# Designing a nanobody against an HMA domain-containing protein

The target is an HMA domain-containing protein from the Microgenomates group, or possibly one domain of it: MKTGRAEAEGADAEANSMSEPHIQTVRISGITCGACVRLITRKLSQMEEVDAVVSVDLNGLVHAAVNKTCTEEDFEQALTGTLYTVESIQ

The starting nanobody, numbered sequentially along its chain, is: QVQLQESGGGLVQAGGSLRLSCAASGRTLSDFNMGWFRQAPGKEREFVAAVLASTGRIYNADSVKGRFTISRDNAKNTVSLQMNSLKPEDTAVYYCAAFRRDPSTDELYQYWGQGTQVTVSS

Structure prediction before any mutation:
């Protein structure tokens, strides 16, 4: 459980950390109008992992700037109580 | 109301560089998240890079990470995309976009430029 020290010195070798800021592109079903865009933007912006919703296309693509990689389940949870579902994450 | 105009596109050989610029008129861009997107023939428009208004944090698509750099110049009311180490698969029409969410109404304002063609020959 509790370890010594010095273990943190190896962290500089890993450049593909999942916690690096990046964009996740999420396909969401049911986006058909401006009201859809408004609701989805609000729900996703409330996620602590999401710094901003950069765009929401009427084709169902949402570009979310995240500080930590989210799963489909994470995005689905944010949309709980709506008619929208996550189809995929690119 | 915001009008966006892209420039700097053209034909370049693989391995080369281009710098795209996006000038805004009508309103200052300082409150807008700014992004670059691209669309190749027969494909959906895809995200390339963004810079957030609130934090200045920069995001890049994995396919361009380390090669493309977005930057914002609030004094000139422009955003730019420096594209290095270009590949044929970067060939597309490149669009500048501005996004702002109104916190009081949750409206998402989205403005798009007309696009500028980038063609990378092998």
């Amino acid at each position: 459980m509790k370890t010594g020290r010095a273990e943190a010195e190896g962290a500089d070798a890993e450049a593909n950390s999942m916690s690096e800021p990046h964009i996740q592109t999420v396909r969401i079903s049911g986006i058909t109008c401006g009201a859809c865009v408004r609701l989805i933007t609000r729900k996703l912006s409330q996620m602590e992992e999401v710094d901003a919703v950069v765009s929401v296309d009427l084709n169902g693509l949402v570009h979310a700037a995240v500080n930590k990689t989210c799963t489909e389940e994470d995005f689905e949870q944010a949309l709980t109580g709506t008619l929208y579902t996550v189809e995929s994450i690119q | 109301q915001v009008q966006l105009q892209e420039s700097g596109g053209g034909l370049v050989q693989a391995g080369g560089s281009l710098r795209l610029s996006c000038a805004a008129s009508g309103r200052t861009l300082s409150d807008f998240n700014m992004g670059w997107f691209r669309q190749a023939p027969g494909k959906e428009r895809e995200f390339v890079a963004a810079v957030l208004a609130s934090t200045g944090r920069i995001y890049n698509a994995d396919s361009v990470k380390g090669r493309f750099t977005i930057s914002r110049d609030n004094a000139k009311n422009t955003v730019s995309l420096q594209m290095n180490s270009l590949k044929p698969e970067d060939t597309a029409v490149y669009y500048c976009a501005a996004f702002r969410r109104d916190p009081s109404t949750d409206e998402l304002y989205q403005y798009w430029g007309q696009g500028t063609q980038v063609t990378v020959s092998s």

All structures and binding effects here come from a computer model's assessment of the interface, not from measurement.

## CDR2 and CDR3

What does Y59E+T105Y+D106R do to the starting nanobody? It is predicted to bind far worse. In the starting complex, CDR2's Y59 lies against target P21, H22, I23 and A65 and hydrogen-bonds to target D51. In CDR3, D106 forms a salt bridge with target R42, while T105 only grazes target R38. The variant cannot be placed reliably, but E59 and R106 would each face a like charge, so repulsion is plausible.

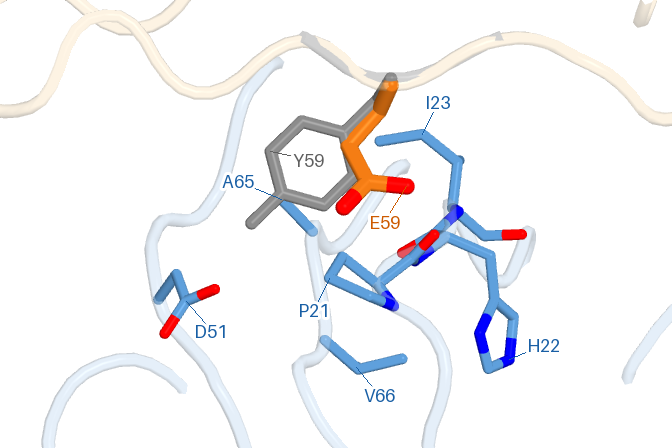
Y59E is overlaid on the earlier pose, with the old side chain gray, the new one orange, and target P21, H22, I23, D51 and A65 blue. Each close-up shows one of several predicted models, with close polar atoms joined by dashes; a bond that most other predictions lack is treated as absent in the text.

How does L108R fare on its own? Predicted binding is about the same, so the starting design stays. L108 touches target V37 and V56, whereas arginine finds no lasting partner. Binder D106 also loses its contacts with target R38 and R42, but binder P103 and Y109 pick up target T41 and V37 respectively, which may compensate.

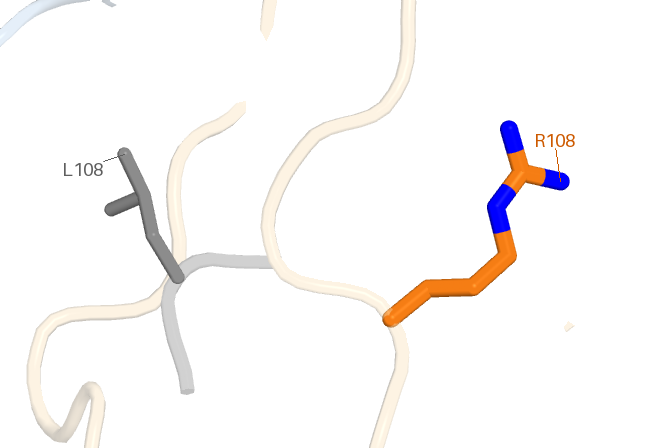
L108R is shown with the old binder laid onto the new pose and no target residue close enough to draw.

What if CDR2's arginine changes position, through R57F+Y59R? The modelled interaction gets much weaker, with no dependable pose. R57 rests on target P21 and pairs with target D51. Phenylalanine cannot keep that salt bridge, and arginine may be a poor substitute for the Y59 ring, though this step cannot separate the two effects.

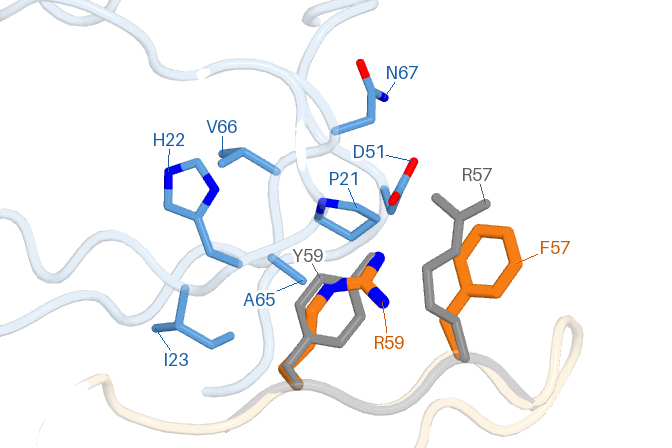
R57F+Y59R is overlaid on the earlier pose near target P21, H22, I23, D51 and A65.

## Around the target's V54 strand

Does A50Y+Y59W+F99D change the picture? Predicted binding hardly moves, and the substitutions are not kept. The pose shifts: Y50 reaches target A52 and V54, while W59 keeps the tyrosine's packing partners and hydrogen-bonds to the backbone of target V66. D99 gives up the phenylalanine's contacts with target V54 and S55, and framework E44 loses its salt bridge to target R27. Gains and losses appear to cancel.

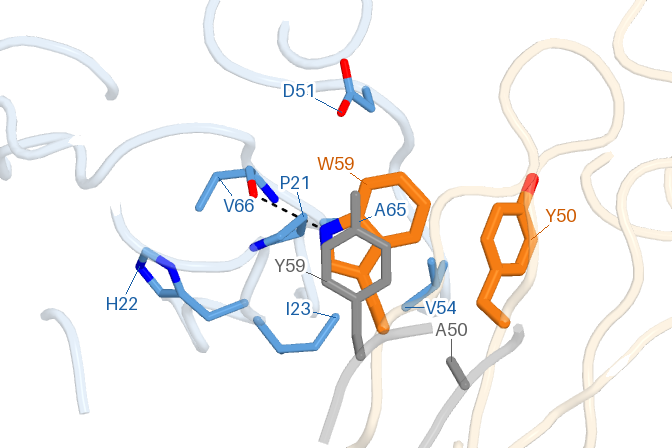
A50Y and Y59W appear with target P21, H22, I23, D51, V54, A65 and V66.

What about two small polar side chains, F99T+D106S? This is a far poorer predicted binder than the start. It removes both the ring lying on target V54 and S55 and the charge paired with target R42. Earlier variants lost each contact while gaining others; here there may be no such compensation, although no reliable pose is available to check.

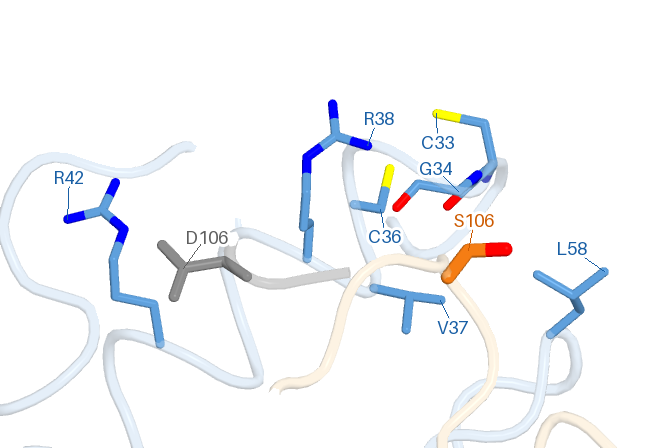
D106S is overlaid on the earlier pose, with target residues including V37, R38 and R42.

And L52Y+F99L? The pair is predicted to destabilize the complex greatly. Binder L52 sits against target A52, along the same stretch that F99 touches. Tyrosine may be too bulky there, or leucine may cover the strand less well in this setting, but the uncertain structure leaves the cause open.

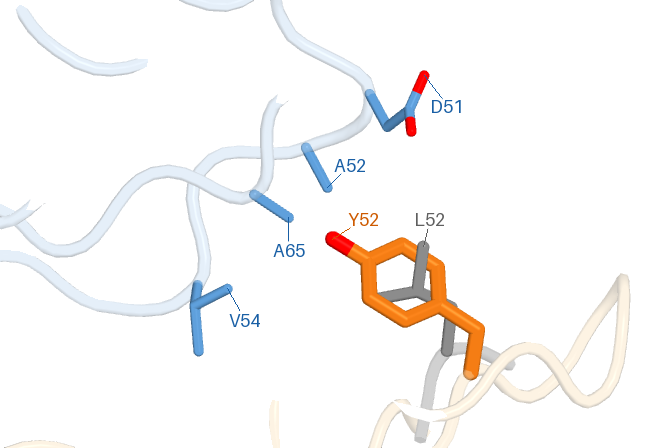
L52Y is shown beside target D51, A52, V54 and A65.

## Polar contacts in the loops

How does the complex respond to Y59H+R101E+D106N? The modelled interaction weakens, and the pose becomes uncertain. Histidine offers a smaller ring to the target patch around I23, glutamate replaces an arginine resting on target T41, and asparagine cannot form a salt bridge with target R42. Any of these could contribute.

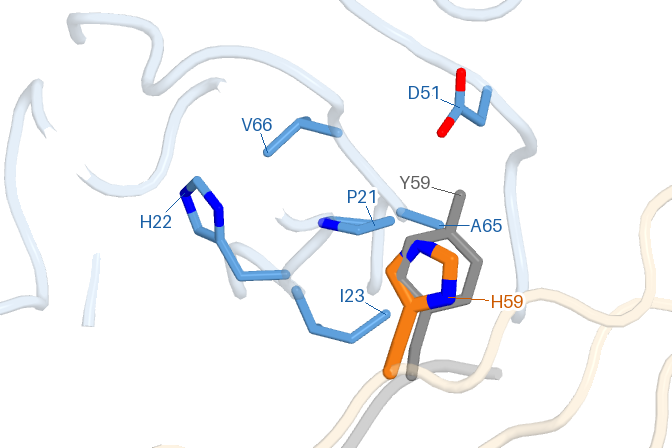
Y59H is shown among target P21, H22, I23, D51, A65 and V66.

What comes of enlarging two side chains with A50M+Q110W? The variant is predicted to bind worse. A50 has no consistent target contact, while Q110 hydrogen-bonds to the backbone of target V56. The added bulk may disturb the fit along this strand, but without a trustworthy pose or a single substitution to compare, neither change can be blamed.

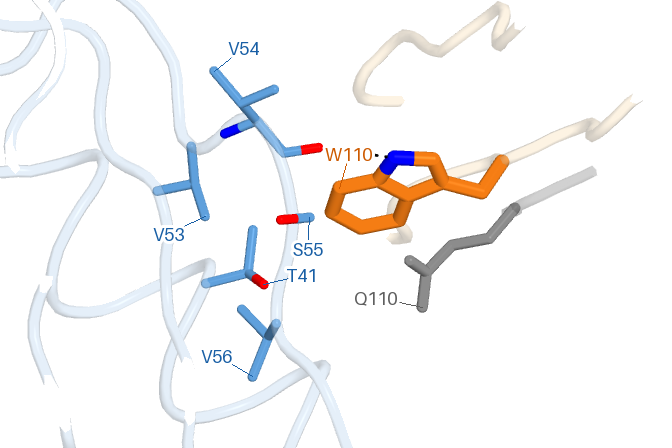
Q110W appears with target T41, V53, V54, S55 and V56.

What about shrinking two, with Y59T+E107D? This is predicted to impair binding, and no clear pose emerges. Threonine probably cannot span the target surface from P21 to A65 as tyrosine does. Aspartate keeps the charge that E107 pairs with target R38, but has less reach.

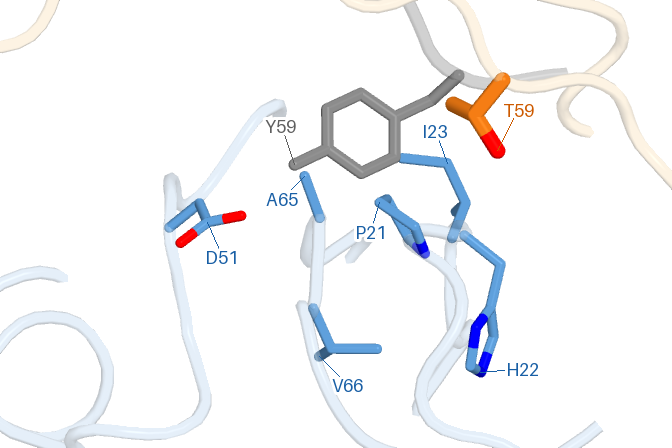
Y59T is drawn with target P21, H22, I23, D51, A65 and V66.

Where does F99W+D106G lead? It gives a poorer predicted binder with no settled placement. Tryptophan brings a larger ring to the site against target V54 and S55. Glycine removes the side chain that meets target R38 and R42, and may also loosen CDR3. The starting sequence remains the best design so far.

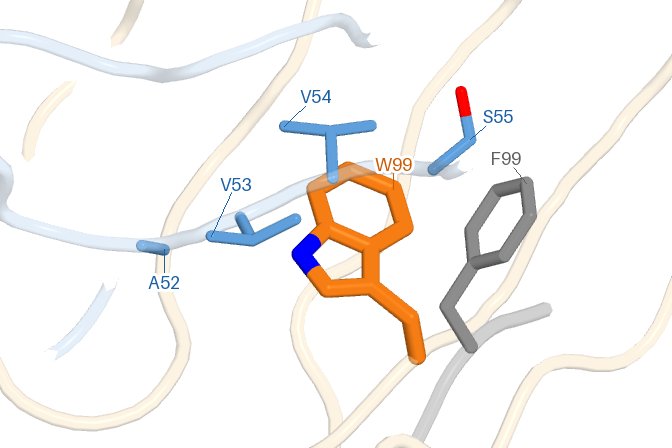
F99W is shown beside target A52, V53, V54 and S55.

## CDR3 and the target's helix

Does swapping a charge for a ring with E107Y matter? The modelled interaction is essentially unchanged, and the substitution is not kept. The salt bridge from E107 to target R38 disappears, and tyrosine only brushes that arginine. This suggests the charge pair contributes little, as is common for salt bridges exposed to water.

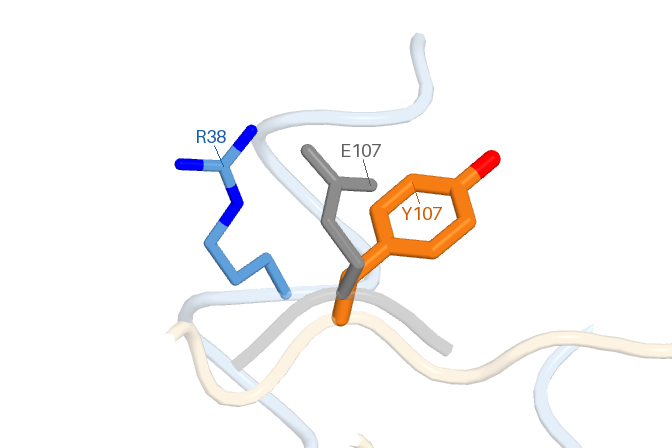
E107Y is shown with target R38.

What happens with R101Y+L108I? The nanobody is predicted to bind far better, and becomes the best design so far. Where R101 touched only target T41, Y101 lies along T41, R42 and S45 of the helix. Binder position 108 moves from target V37 and V56 to R38 and T41.

Other contacts grow too: binder F99 adds target T41 and V53, and framework F37 reaches target S55. A flat ring and a branched hydrophobic side chain seem to fit the helix more closely, although the credit belongs to the pair.

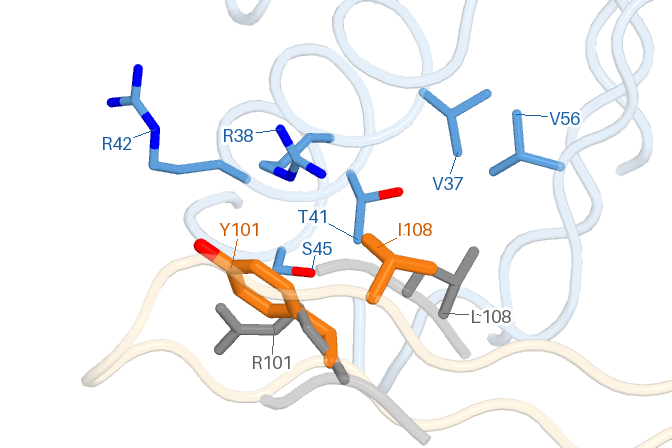
R101Y+L108I appears with target V37, R38, T41, R42, S45 and V56.

On this new background, what does F99L+I108R+Q110M do? It is predicted to impair binding severely, leaving no reliable pose. F99 now touches target T41 and the strand from V53 to V56, I108 sits on the helix, and Q110 bonds to the backbone of target V56. Arginine at 108 was tolerated earlier, so if it hurts here, that may reflect the new packing beside positively charged target R38.

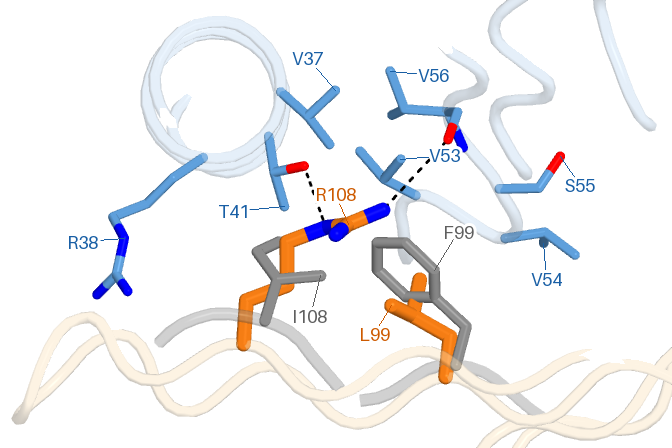
F99L and I108R are drawn with target V37, R38, T41 and V53 through V56.

And how does R57M+F99L+Q110W compare? The modelled interaction gets stronger, and all three substitutions are carried forward. W110 trades the glutamine's hydrogen bond for packing against target G34 and V37, while framework W112 takes over bonding to the backbone of target V56. The smaller L99 retains target V53, V54 and S55. Binder A50 now touches target V54, and binder N33 hydrogen-bonds to the backbone of target V53.

M57 still rests on target P21, but both it and Y59 lose their polar links to target D51. The new contacts apparently outweigh that loss. F99L and Q110W have each appeared in poorer predicted binders, a reminder that a combination's result is not a verdict on each member.

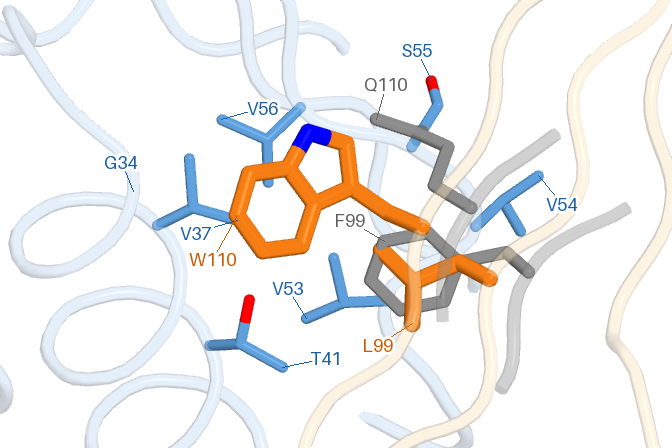
F99L and Q110W appear with target G34, V37, T41 and V53 through V56.

## The strand contacts and their surroundings

What is the effect of A50D+L99T+D106E? The variant is predicted to bind much worse than the best design so far, and cannot be placed with confidence. A50 and L99 both touch target V54, so polar replacements may be costly to bury against that valine. E106 keeps the charge that pairs with target R42 but changes its reach.

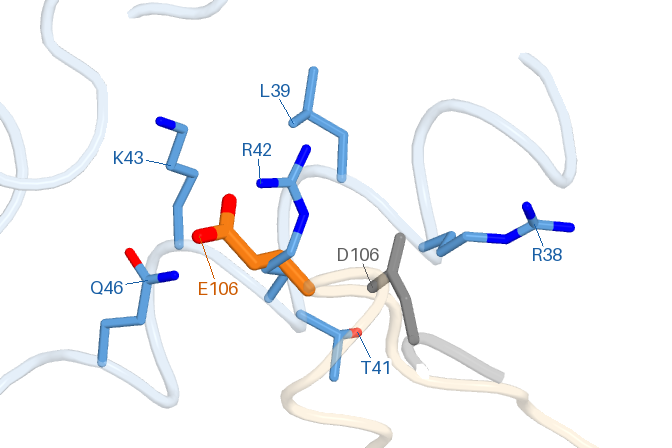
D106E is overlaid on the earlier pose near target R38, T41, R42 and K43.

Does Y109E alone make a difference? It is predicted to stabilize the complex, and it is kept. Neither tyrosine nor glutamate has a persistent target contact here, so the contacts do not explain the gain. Longer-range attraction to the arginines of the target's helix is one possibility.

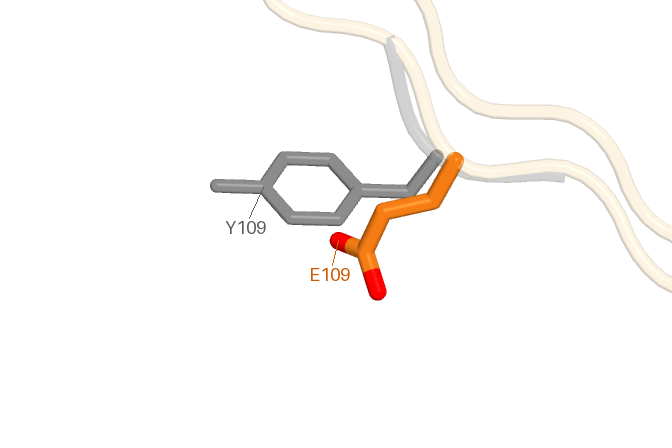
Y109E is shown with no target residue near enough to draw.

How does N33F+Y101Q+D106E fare? It is a much poorer predicted binder, with an unresolved pose, and is dropped. Phenylalanine cannot make the side-chain hydrogen bond that asparagine can offer the backbone of target V53, and glutamine removes the ring lying along the helix. D106E appears only in combinations, so its own effect is unknown.

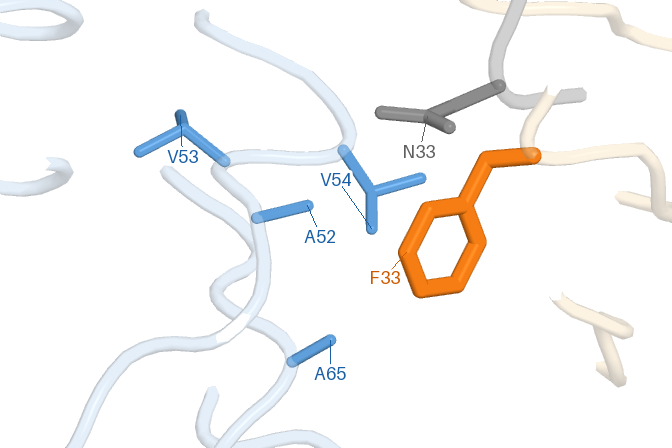
N33F is shown beside target A52, V53, V54 and A65.

## The whole interface

The best design overall carries R57M+F99L+R101Y+L108I+Y109E+Q110W. Its interface is modelled with confidence, and it is predicted to bind far better than the start.

Its sequence is: QVQLQESGGGLVQAGGSLRLSCAASGRTLSDFNMGWFRQAPGKEREFVAAVLASTGMIYNADSVKGRFTISRDNAKNTVSLQMNSLKPEDTAVYYCAALRYDPSTDEIEWYWGQGTQVTVSS

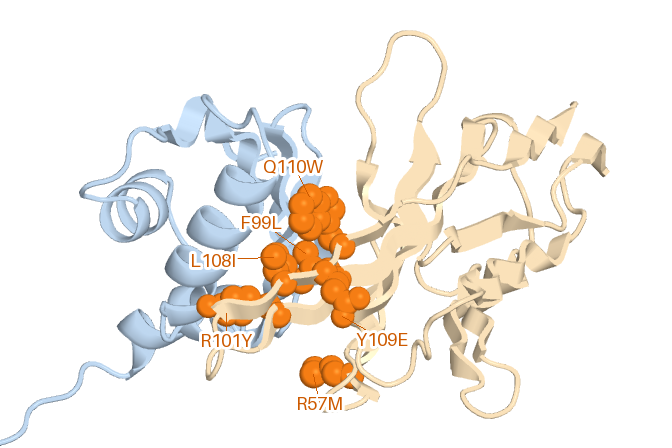
The final complex shows the target in pale blue and the binder in pale orange, with side chains that differ from the start as orange spheres.

The predictions favor aromatic and hydrophobic side chains along the target's helix. Binder Y101, I108 and W110 together cover it from G34 to S45, while binder D106 pairs with target R42. Glutamate is favored over tyrosine at binder position 109, despite making no steady contact.

Against the target's A52 to V56 stretch, the favored arrangement is compact nonpolar packing from binder A50, L52 and L99, with binder N33 and W112 hydrogen-bonding to the target backbone. The target patch of P21, H22, I23 and A65 appears to want a large aromatic at binder position 59: only variants with tyrosine or tryptophan there maintain predicted binding. The framework contributes too, with F37 on target S55 and H63, F47 on target I23, and E44 paired with target R27.

The predictions argue against combinations that put small or charged residues at binder position 59, make the strand-facing positions polar without adding packing elsewhere, or remove N33 and Y101 together. The salt bridges from binder R57 and E107 look expendable, so on this target the models seem to reward close packing more than keeping every charge pair.